The target is a bacterial UspA domain-containing protein, a member of the universal stress protein family.

Target sequence: MIPEMKKVLFATDLTENARYAFKYAADIAARYRAGLVILHVIEDVPRNAEEEIINMLGEERWEEINSQHRKSTQEVLIGKMSENKMIRLALSGLTGQIDEQPVSDIDKQVEIVVQSGNVVEEIISQSESKGCGMIVMAYVSRNMMERFIVGGVCRKVLRRSKKPVLLVPMPDNT

The site is mostly helical, running from Ala49 to Met86, and is bordered by a strand carrying His40, Ile42 and Glu43 and a loop from Asp44 to Pro46. The binder is an 80-residue minibinder that faces it with two helices.

Starting design: GSDPLKENAKLLAKLAEKFMKKFEKKIKNSDSDGDDDDDGEEKKKAENVVPALIKYAQQWANLFMLLMEAEEKKKKKKKQ

Computed backbone of the complex, before any changes:
Amino acid sequence: MIPEMKKVLFATDLTENARYAFKYAADIAARYRAGLVILHVIEDVPRNAEEEIINMLGEERWEEINSQHRKSTQEVLIGKMSENKMIRLALSGLTGQIDEQPVSDIDKQVEIVVQSGNVVEEIISQSESKGCGMIVMAYVSRNMMERFIVGGVCRKVLRRSKKPVLLVPMPDNT
Amino acid sequence: GSDPLKENAKLLAKLAEKFMKKFEKKIKNSDSDGDDDDDGEEKKKAENVVPALIKYAQQWANLFMLLMEAEEKKKKKKKQ
């Protein structure tokens, strides 16, 4: 018996690649009557770089810069969600296509999270702490003529996740 | 909004420049003979810090562009 899926985590890098993958995450969340957690991770600078920045700027100035970074990133994500009428309509349409069991508060079922940290670590940690049953990520496939290895964040998440991971490839521009 | 992001991007670029000068001078003054146990760490710090600062400054610049694009969309909607 498959455990009940209460939430879907969508990890995004703020690029246009994420728009297509988001549609899949929203569709799956609607079909499972699950909440949606939208996560962006601001990658930390390495500790040795952070130490030198703090030596030059002071801890308070550095924290102000980082706090503004997180705040402004959240504003971008909120703007994208608020201005994307097709995504809101897709969520409503998918709920209507799925049995009419109520998703009683769709606004409370969408959460936007911006965290600083290691990208892979934060994706795994947030999926667990938010109670997500699935991780959805965009996947950029390499040209087979030049590259034969698929690496990076997606591969590391697949290795470490105890939950299903959906990789959504970028469509060809047709 | 967008003014603090632009100022922070400029600040981070200036910091990366200062770092390049600081690590260049430290490498020139640091002979390997007197500090063998940490030579690899000092070189690793210099090689990693400047690229990391540049990458972080680029993140700020990209965020600024995204906010400017959002403001442009708001202006177009108001005109309609």

No binder here has been made or tested; all structures and binding effects are predictions. Each trial mutates the baseline, the best binder so far.

## Trial 1

The binder bearing Leu15Phe + Leu63Met is predicted to bind worse than the baseline. Binder Leu15, in the first helix, rests on target Met56 and Leu57, while Leu63, in the second, lies against target Ser72, Thr73 and Val76. The variant cannot be placed reliably, so its new contacts are unknown. A bulky ring or a more flexible chain may fit these patches less well.

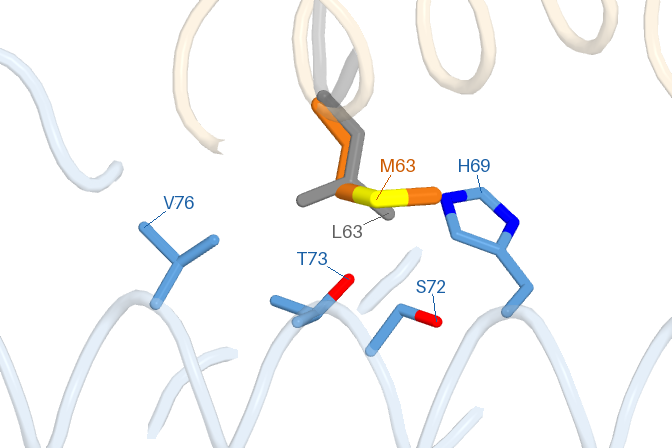
Leu63Met near target His69, Ser72, Thr73 and Val76, with the old side chain gray, the new one orange and target residues blue. Dashes in these pictures mark polar contacts in a single prediction; the text counts only contacts that most of the models share.

## Trial 2

With Asn8Asp + Phe19His + Lys22Phe, binding is expected to weaken. Binder Phe19 covers target Glu52, Ile53 and Met56, Lys22 forms a salt bridge with that glutamate, and Asn8 only grazes target Ile65 and Gln68. No dependable complex emerges. A more polar ring at 19 and the missing charge at 22 are both plausible costs.

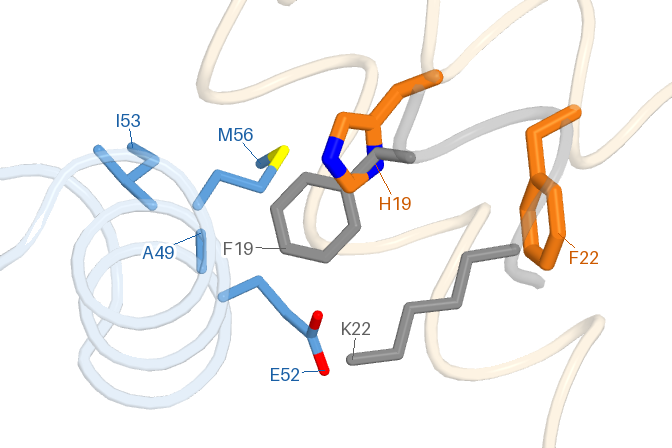
Phe19His and Lys22Phe beside target Glu52, Ile53 and Met56.

## Trial 3

The binder receives Asn8Ser + Leu11Ile + Leu63Phe, and the predicted outcome is a decline. The binding geometry becomes uncertain. Isoleucine alters the shape of the side chain touching target Leu57, and phenylalanine may be too large for the space beside target Val76, but the effects cannot be separated.

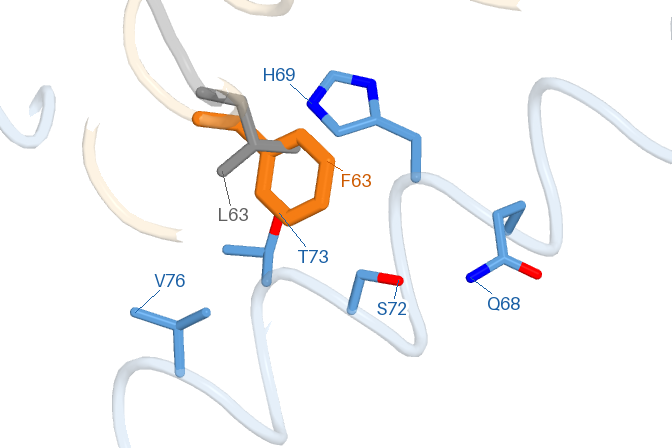
Leu63Phe beside target Ser72, Thr73 and Val76.

## Trial 4

The Phe19His + Lys55Glu + Gln59Met + Leu63Arg variant is judged worse in predicted binding. It has no trustworthy placement. Binder Lys55 pairs with target Glu43, so a glutamate there would turn attraction into repulsion. Two hydrophobic contacts also become polar or charged, while methionine replaces a glutamine that only brushes target Ile42 and His69.

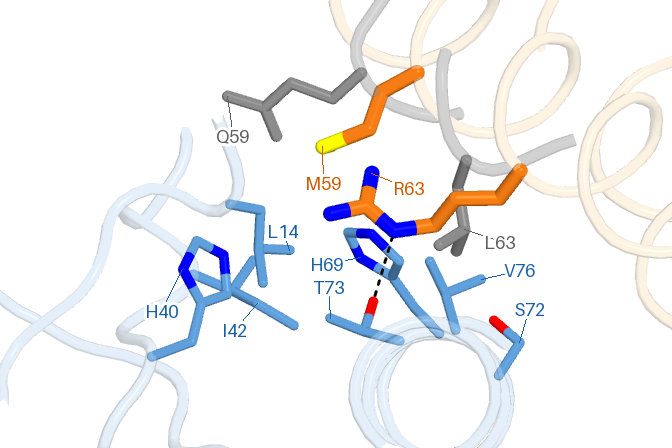
Leu63Arg and Gln59Met near target His40, Ile42, His69 and Val76.

## Trial 5

The binder bearing Lys18Met + Leu53Met is predicted to bind about as well as the baseline. Binder Met18 touches target Met56 just as the lysine does, suggesting that this contact needs only a nonpolar stretch of side chain. Binder Met53 keeps target Ile53 and also reaches Ala49, without evident benefit. The starting design remains the baseline.

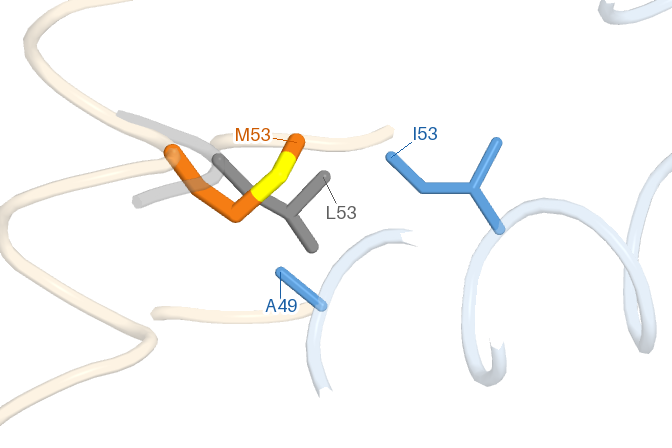
Leu53Met with target Ala49 and Ile53.

## Trial 6

If Leu5Lys + Phe19Glu + Lys73Arg + Lys74His are made, the binder is expected to bind worse. Its position on the target is unresolved. Glutamate at 19 would remove an aromatic contact and put negative charge beside target Glu52, a likely liability. The leucine touching target Ser72 also goes, whereas the two replaced lysines have little or no target contact.

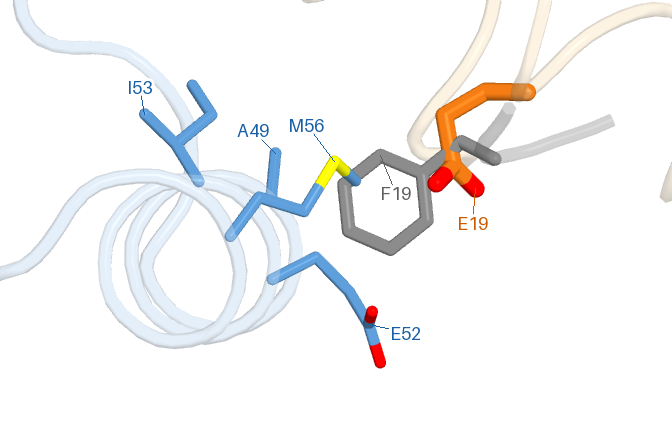
Phe19Glu facing target Glu52, Ile53 and Met56.

## Trial 7

The mutations are Leu11Arg + Phe23Lys + Tyr56Phe + Lys77Leu, and predicted binding declines. Binder Tyr56 sits among target Val45, Trp62 and His69, hydrogen bonding to Asn66 and His69; phenylalanine lacks its hydroxyl. The nonpolar side chains meeting target Leu57 and Glu52 also become charged, while binder Lys77 has no lasting contact. Without a credible modelled complex, the cause stays open.

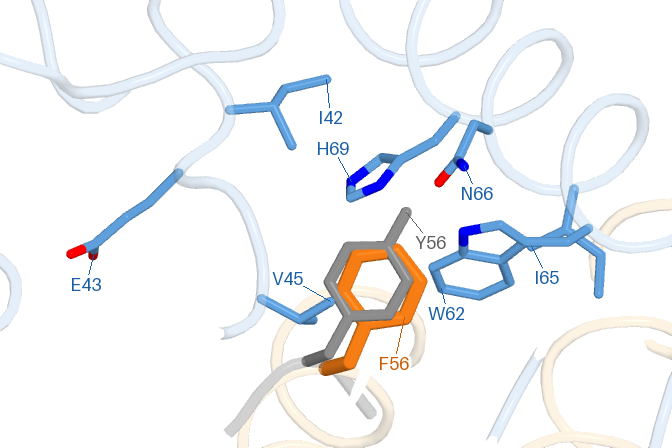
Tyr56Phe among target Val45, Trp62, Asn66 and His69.

## Trial 8

The Phe19His + Trp60Val + Leu63Tyr variant is computed to bind worse than the baseline. Binder Trp60 spans target Ile65, Gln68 and His69 and hydrogen bonds to the histidine, which a valine side chain cannot do. The variant has no convincing placement, though, and its other mutations hit positions shared with earlier declines, so valine cannot be singled out.

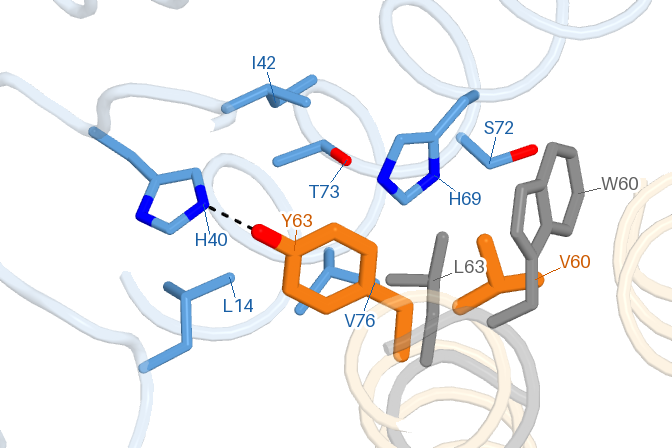
Leu63Tyr and Trp60Val near target His69, Ser72, Thr73 and Val76.

## Trial 9

The binder bearing Tyr56Lys + Ala70Gln is predicted to bind better than the baseline. Binder Lys56 gives up target Val45 but still lies against Trp62 and His69 and hydrogen bonds to Asn66 and His69, so an aromatic ring appears dispensable here. Where alanine makes no steady contact, binder Gln70 hydrogen bonds to the backbone of target Val76 and touches Gly79. That added reach may explain the gain, although neither mutation is tried alone. Both are carried forward.

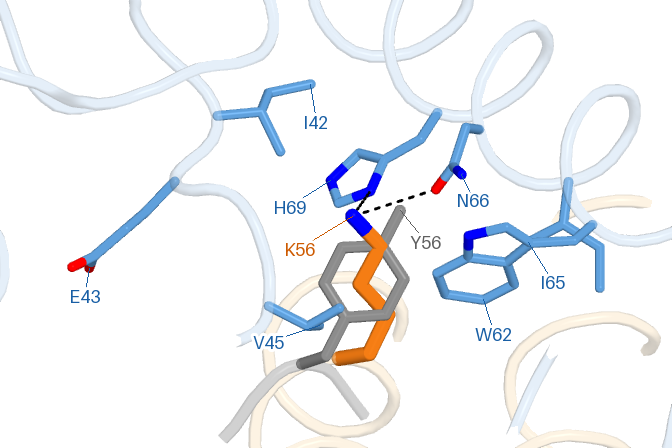
Tyr56Lys among target Val45, Trp62, Asn66 and His69.

## Trial 10

With Leu5Thr + Leu11Glu + Ala52Tyr + Gln59Glu, binding is expected to improve. Binder Glu11 keeps the contact with target Leu57 and adds a salt bridge to Arg61. Binder Tyr52 covers target Pro46 as well as Val45, Glu59 stays against target His69, and Thr5 only skims target Ser72. Elsewhere, binder Asn8 gains a hydrogen bond to target Gln68, while Lys56 loses its hydrogen bonds. The new charge pair and wider loop coverage plausibly outweigh that loss. All four mutations enter the baseline.

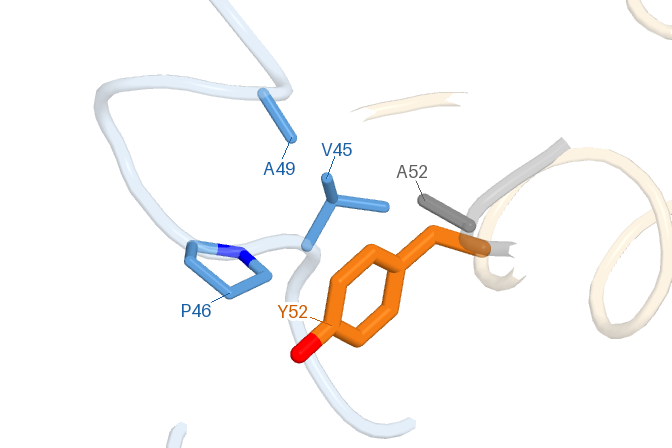
Ala52Tyr beside target Val45, Pro46 and Ala49.

## Trial 11

The binder receives Lys45Ile + Ala46Tyr + Lys55Arg, and the predicted outcome is an improvement. Binder position 45 switches its contact from target Glu52 to Asn48, Tyr46 just brushes that glutamate, and Arg55 preserves the salt bridge to target Glu43. Binder Phe19 regains contact with target Glu52 and Ile53, though contacts elsewhere drop away. These shifts do not clearly explain the gain. The three mutations are kept.

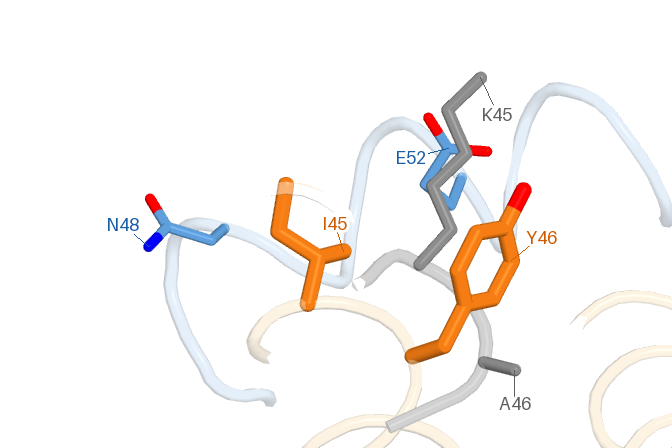
Lys45Ile and Ala46Tyr near target Asn48 and Glu52.

## Trial 12

The Asn8Val + Phe23His variant is judged about equal to the baseline in predicted binding. Binder Asn8, by now hydrogen bonded to target Arg61 and Gln68, gives way to a valine resting on target Ile65, so polar and nonpolar contacts may roughly trade off. Neither side chain at binder position 23 engages the target steadily. The baseline stands.

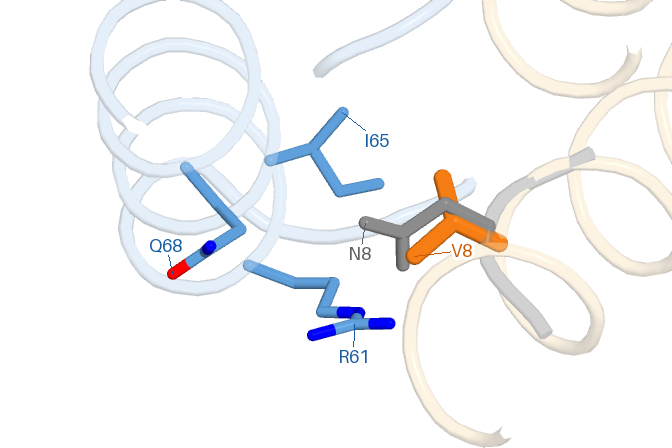
Asn8Val near target Arg61, Ile65 and Gln68.

## Trial 13

The binder bearing Ser32Ala + Leu66Ile is predicted to bind about as well as the baseline. Binder position 32 has no stable target contact before or after, and isoleucine at 66 meets target Val76 just as leucine does. Neither mutation is kept.

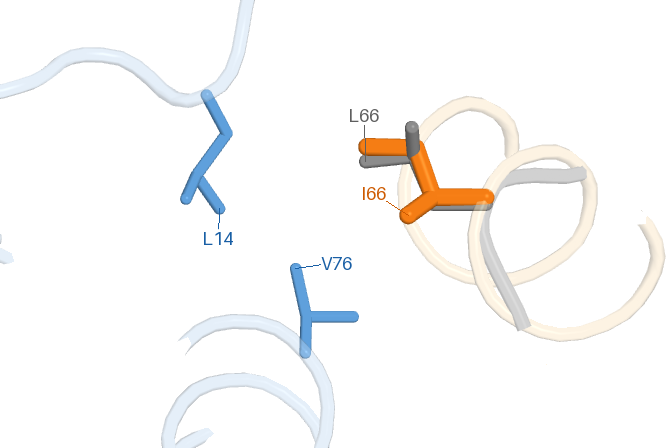
Leu66Ile near target Leu14 and Val76.

## Trial 14

If Gly1Ser + Pro4Ala + Trp60Val are made, the binder is expected to bind better. Binder Val60 retains target His69 but relinquishes Ile65 and Gln68. The first helix and its tip take these up: binder Ser1 hydrogen bonds to target Gln68, Ala4 sits against it, and Asn8 meets Ile65 while losing its own bond to Gln68. Binder Thr5 also gains a hydrogen bond to target Ser72.

Removing the large ring may let this end of the binder settle closer. Trp60Val is also part of the decline in trial 8, so its company and background probably matter. All three mutations join the baseline.

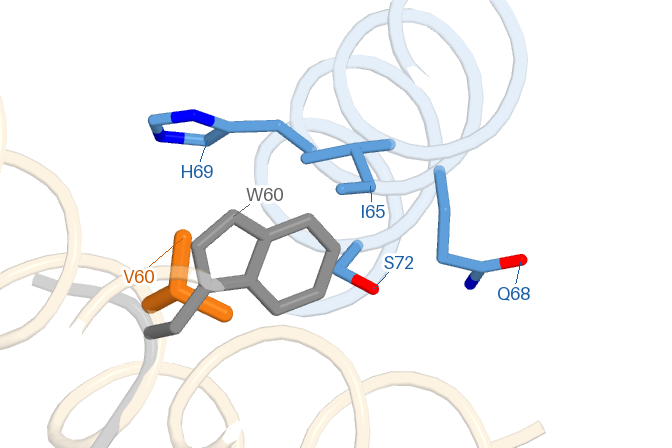
Trp60Val beside target Ile65, Gln68, His69 and Ser72.

## Trial 15

The mutations are Glu11Pro + Arg55Tyr + Glu59Lys, and predicted binding falls sharply. They remove the side chains forming salt bridges with target Arg61 and Glu43, and reverse the charge of binder Glu59, which hydrogen bonds to target His40 and His69. Proline may also distort the first helix. No reliable complex is obtained, and any of these could contribute.

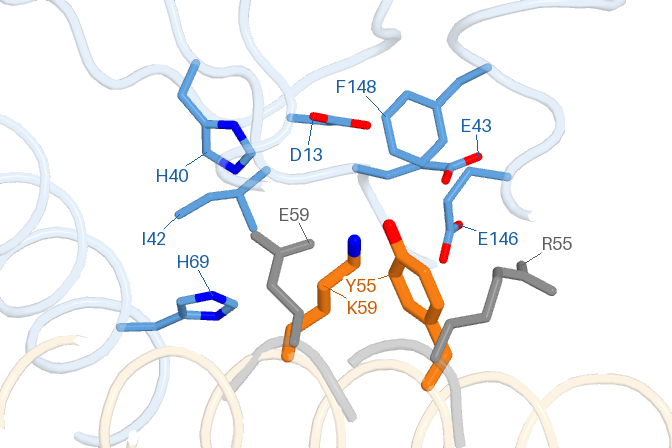
Glu59Lys and Arg55Tyr near target His40, Glu43 and His69.

## Trial 16

The Leu66Ile + Lys79Gly variant is judged about equivalent in predicted binding. Binder Ile66 touches target Leu14 as well as Val76, while binder Leu53 slips off target Ile53. Binder position 79 has no persistent contact either way. The baseline is unchanged.

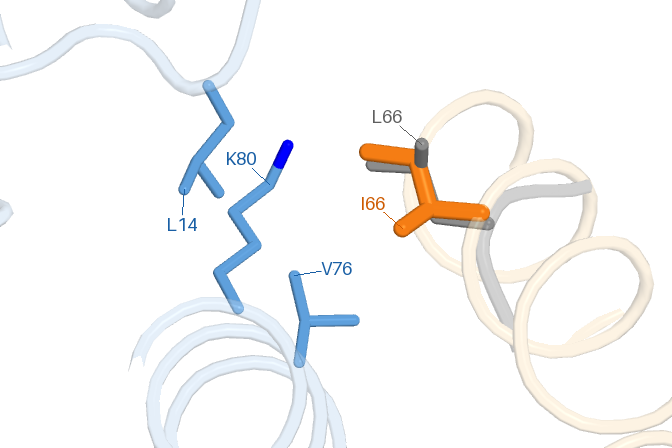
Leu66Ile with target Leu14, Val76 and Lys80.

## Trial 17

The binder bearing Met20Lys + Ile54Lys + Leu66Ile is predicted to bind about as well as the baseline. Binder positions 20 and 54 make no steady target contact, which probably explains why they accept charge. Binder Ile66 holds target Val76, and Leu53 again loses target Ile53. The mutations are not carried forward.

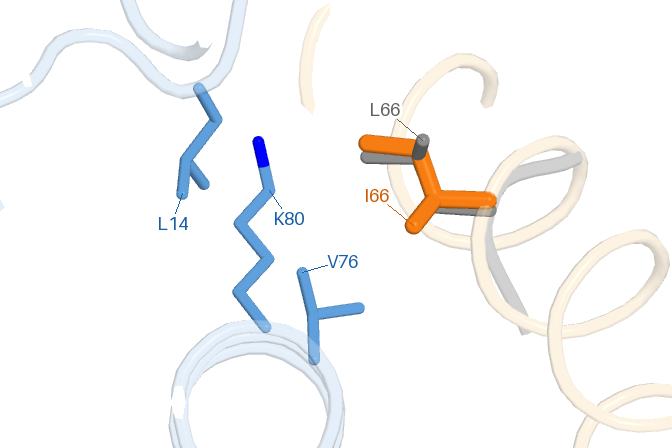
Leu66Ile in the vicinity of target Leu14, Val76 and Lys80.

## Trial 18

With Lys14Glu + Leu66Ile, binding is expected to stay about the same. The charge reversal falls at a binder position that does not engage the target, and Ile66 again meets target Val76. Binder Lys56 picks up contact with target His69, to no clear advantage. The baseline stays.

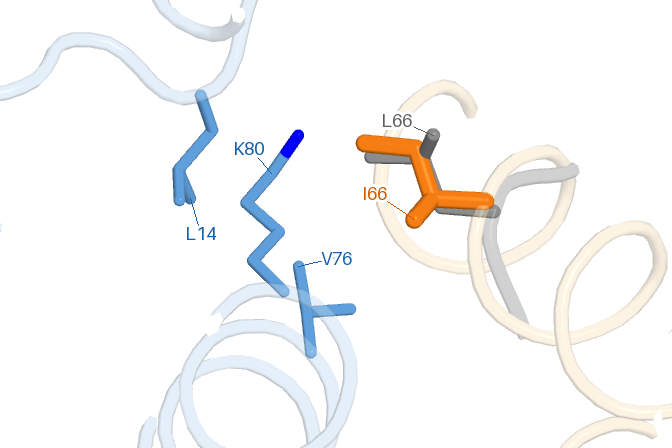
Leu66Ile alongside target Leu14, Val76 and Lys80.

## The resulting design

The best design is that of trial 14, combining the mutations of trials 9, 10, 11 and 14. It is predicted to bind far better than the start, with a confidently modelled interface.

Final sequence: SSDATKENAKELAKLAEKFMKKFEKKIKNSDSDGDDDDDGEEKKIYENVVPYLIRKAQEVANLFMLLMEQEEKKKKKKKQ

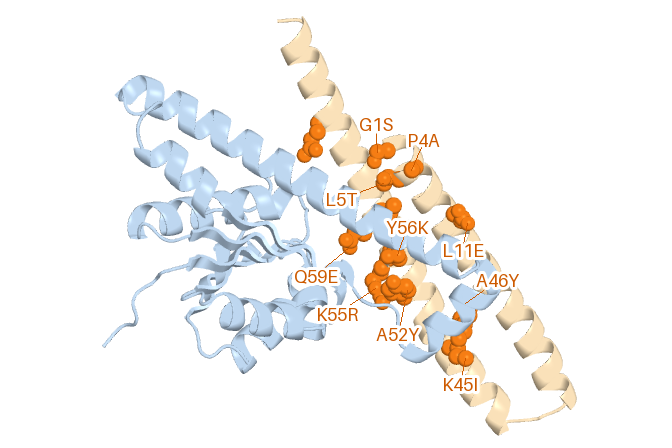
The whole final complex, with the target pale blue, the binder pale orange and side chains that differ from the start as orange spheres.

## What this target wants

The predictions favor hydrophobic cover on two patches. Binder Leu15 and Phe19 cover target Ile53 and Met56, with Val49 and Leu53 also meeting Ile53, while binder Leu63, Leu66 and Leu67 gather around target Val76. Isoleucine serves about equally at 66. Every variant replacing Phe19 or Leu63 fares worse, though always with other mutations present.

Between and around these patches, the favored designs match polar partners: binder Glu11 with target Arg61, a positive side chain at 55 with target Glu43, and binder Glu59 with target His40 and His69. Binder Lys56 rests on target Trp62 and, in the final model, again hydrogen bonds to Asn66 and His69. Binder Tyr52 spreads over the target from Glu43 to Pro46, and Gln70 reaches the backbone of target Val76. Small residues at binder positions 1, 4, 5 and 60 together suit the surface around target Gln68, His69 and Ser72.

The predictions argue against polar replacements at binder position 19, larger or charged ones at 63, proline within the first helix, and disruption of the charge and hydrogen-bond partners at 11, 55 and 59. Each of these cautions rests on combined mutations. The changes tried at binder positions 14, 20, 32, 54 and 79, away from steady target contact, appear tolerated but bring no predicted gain.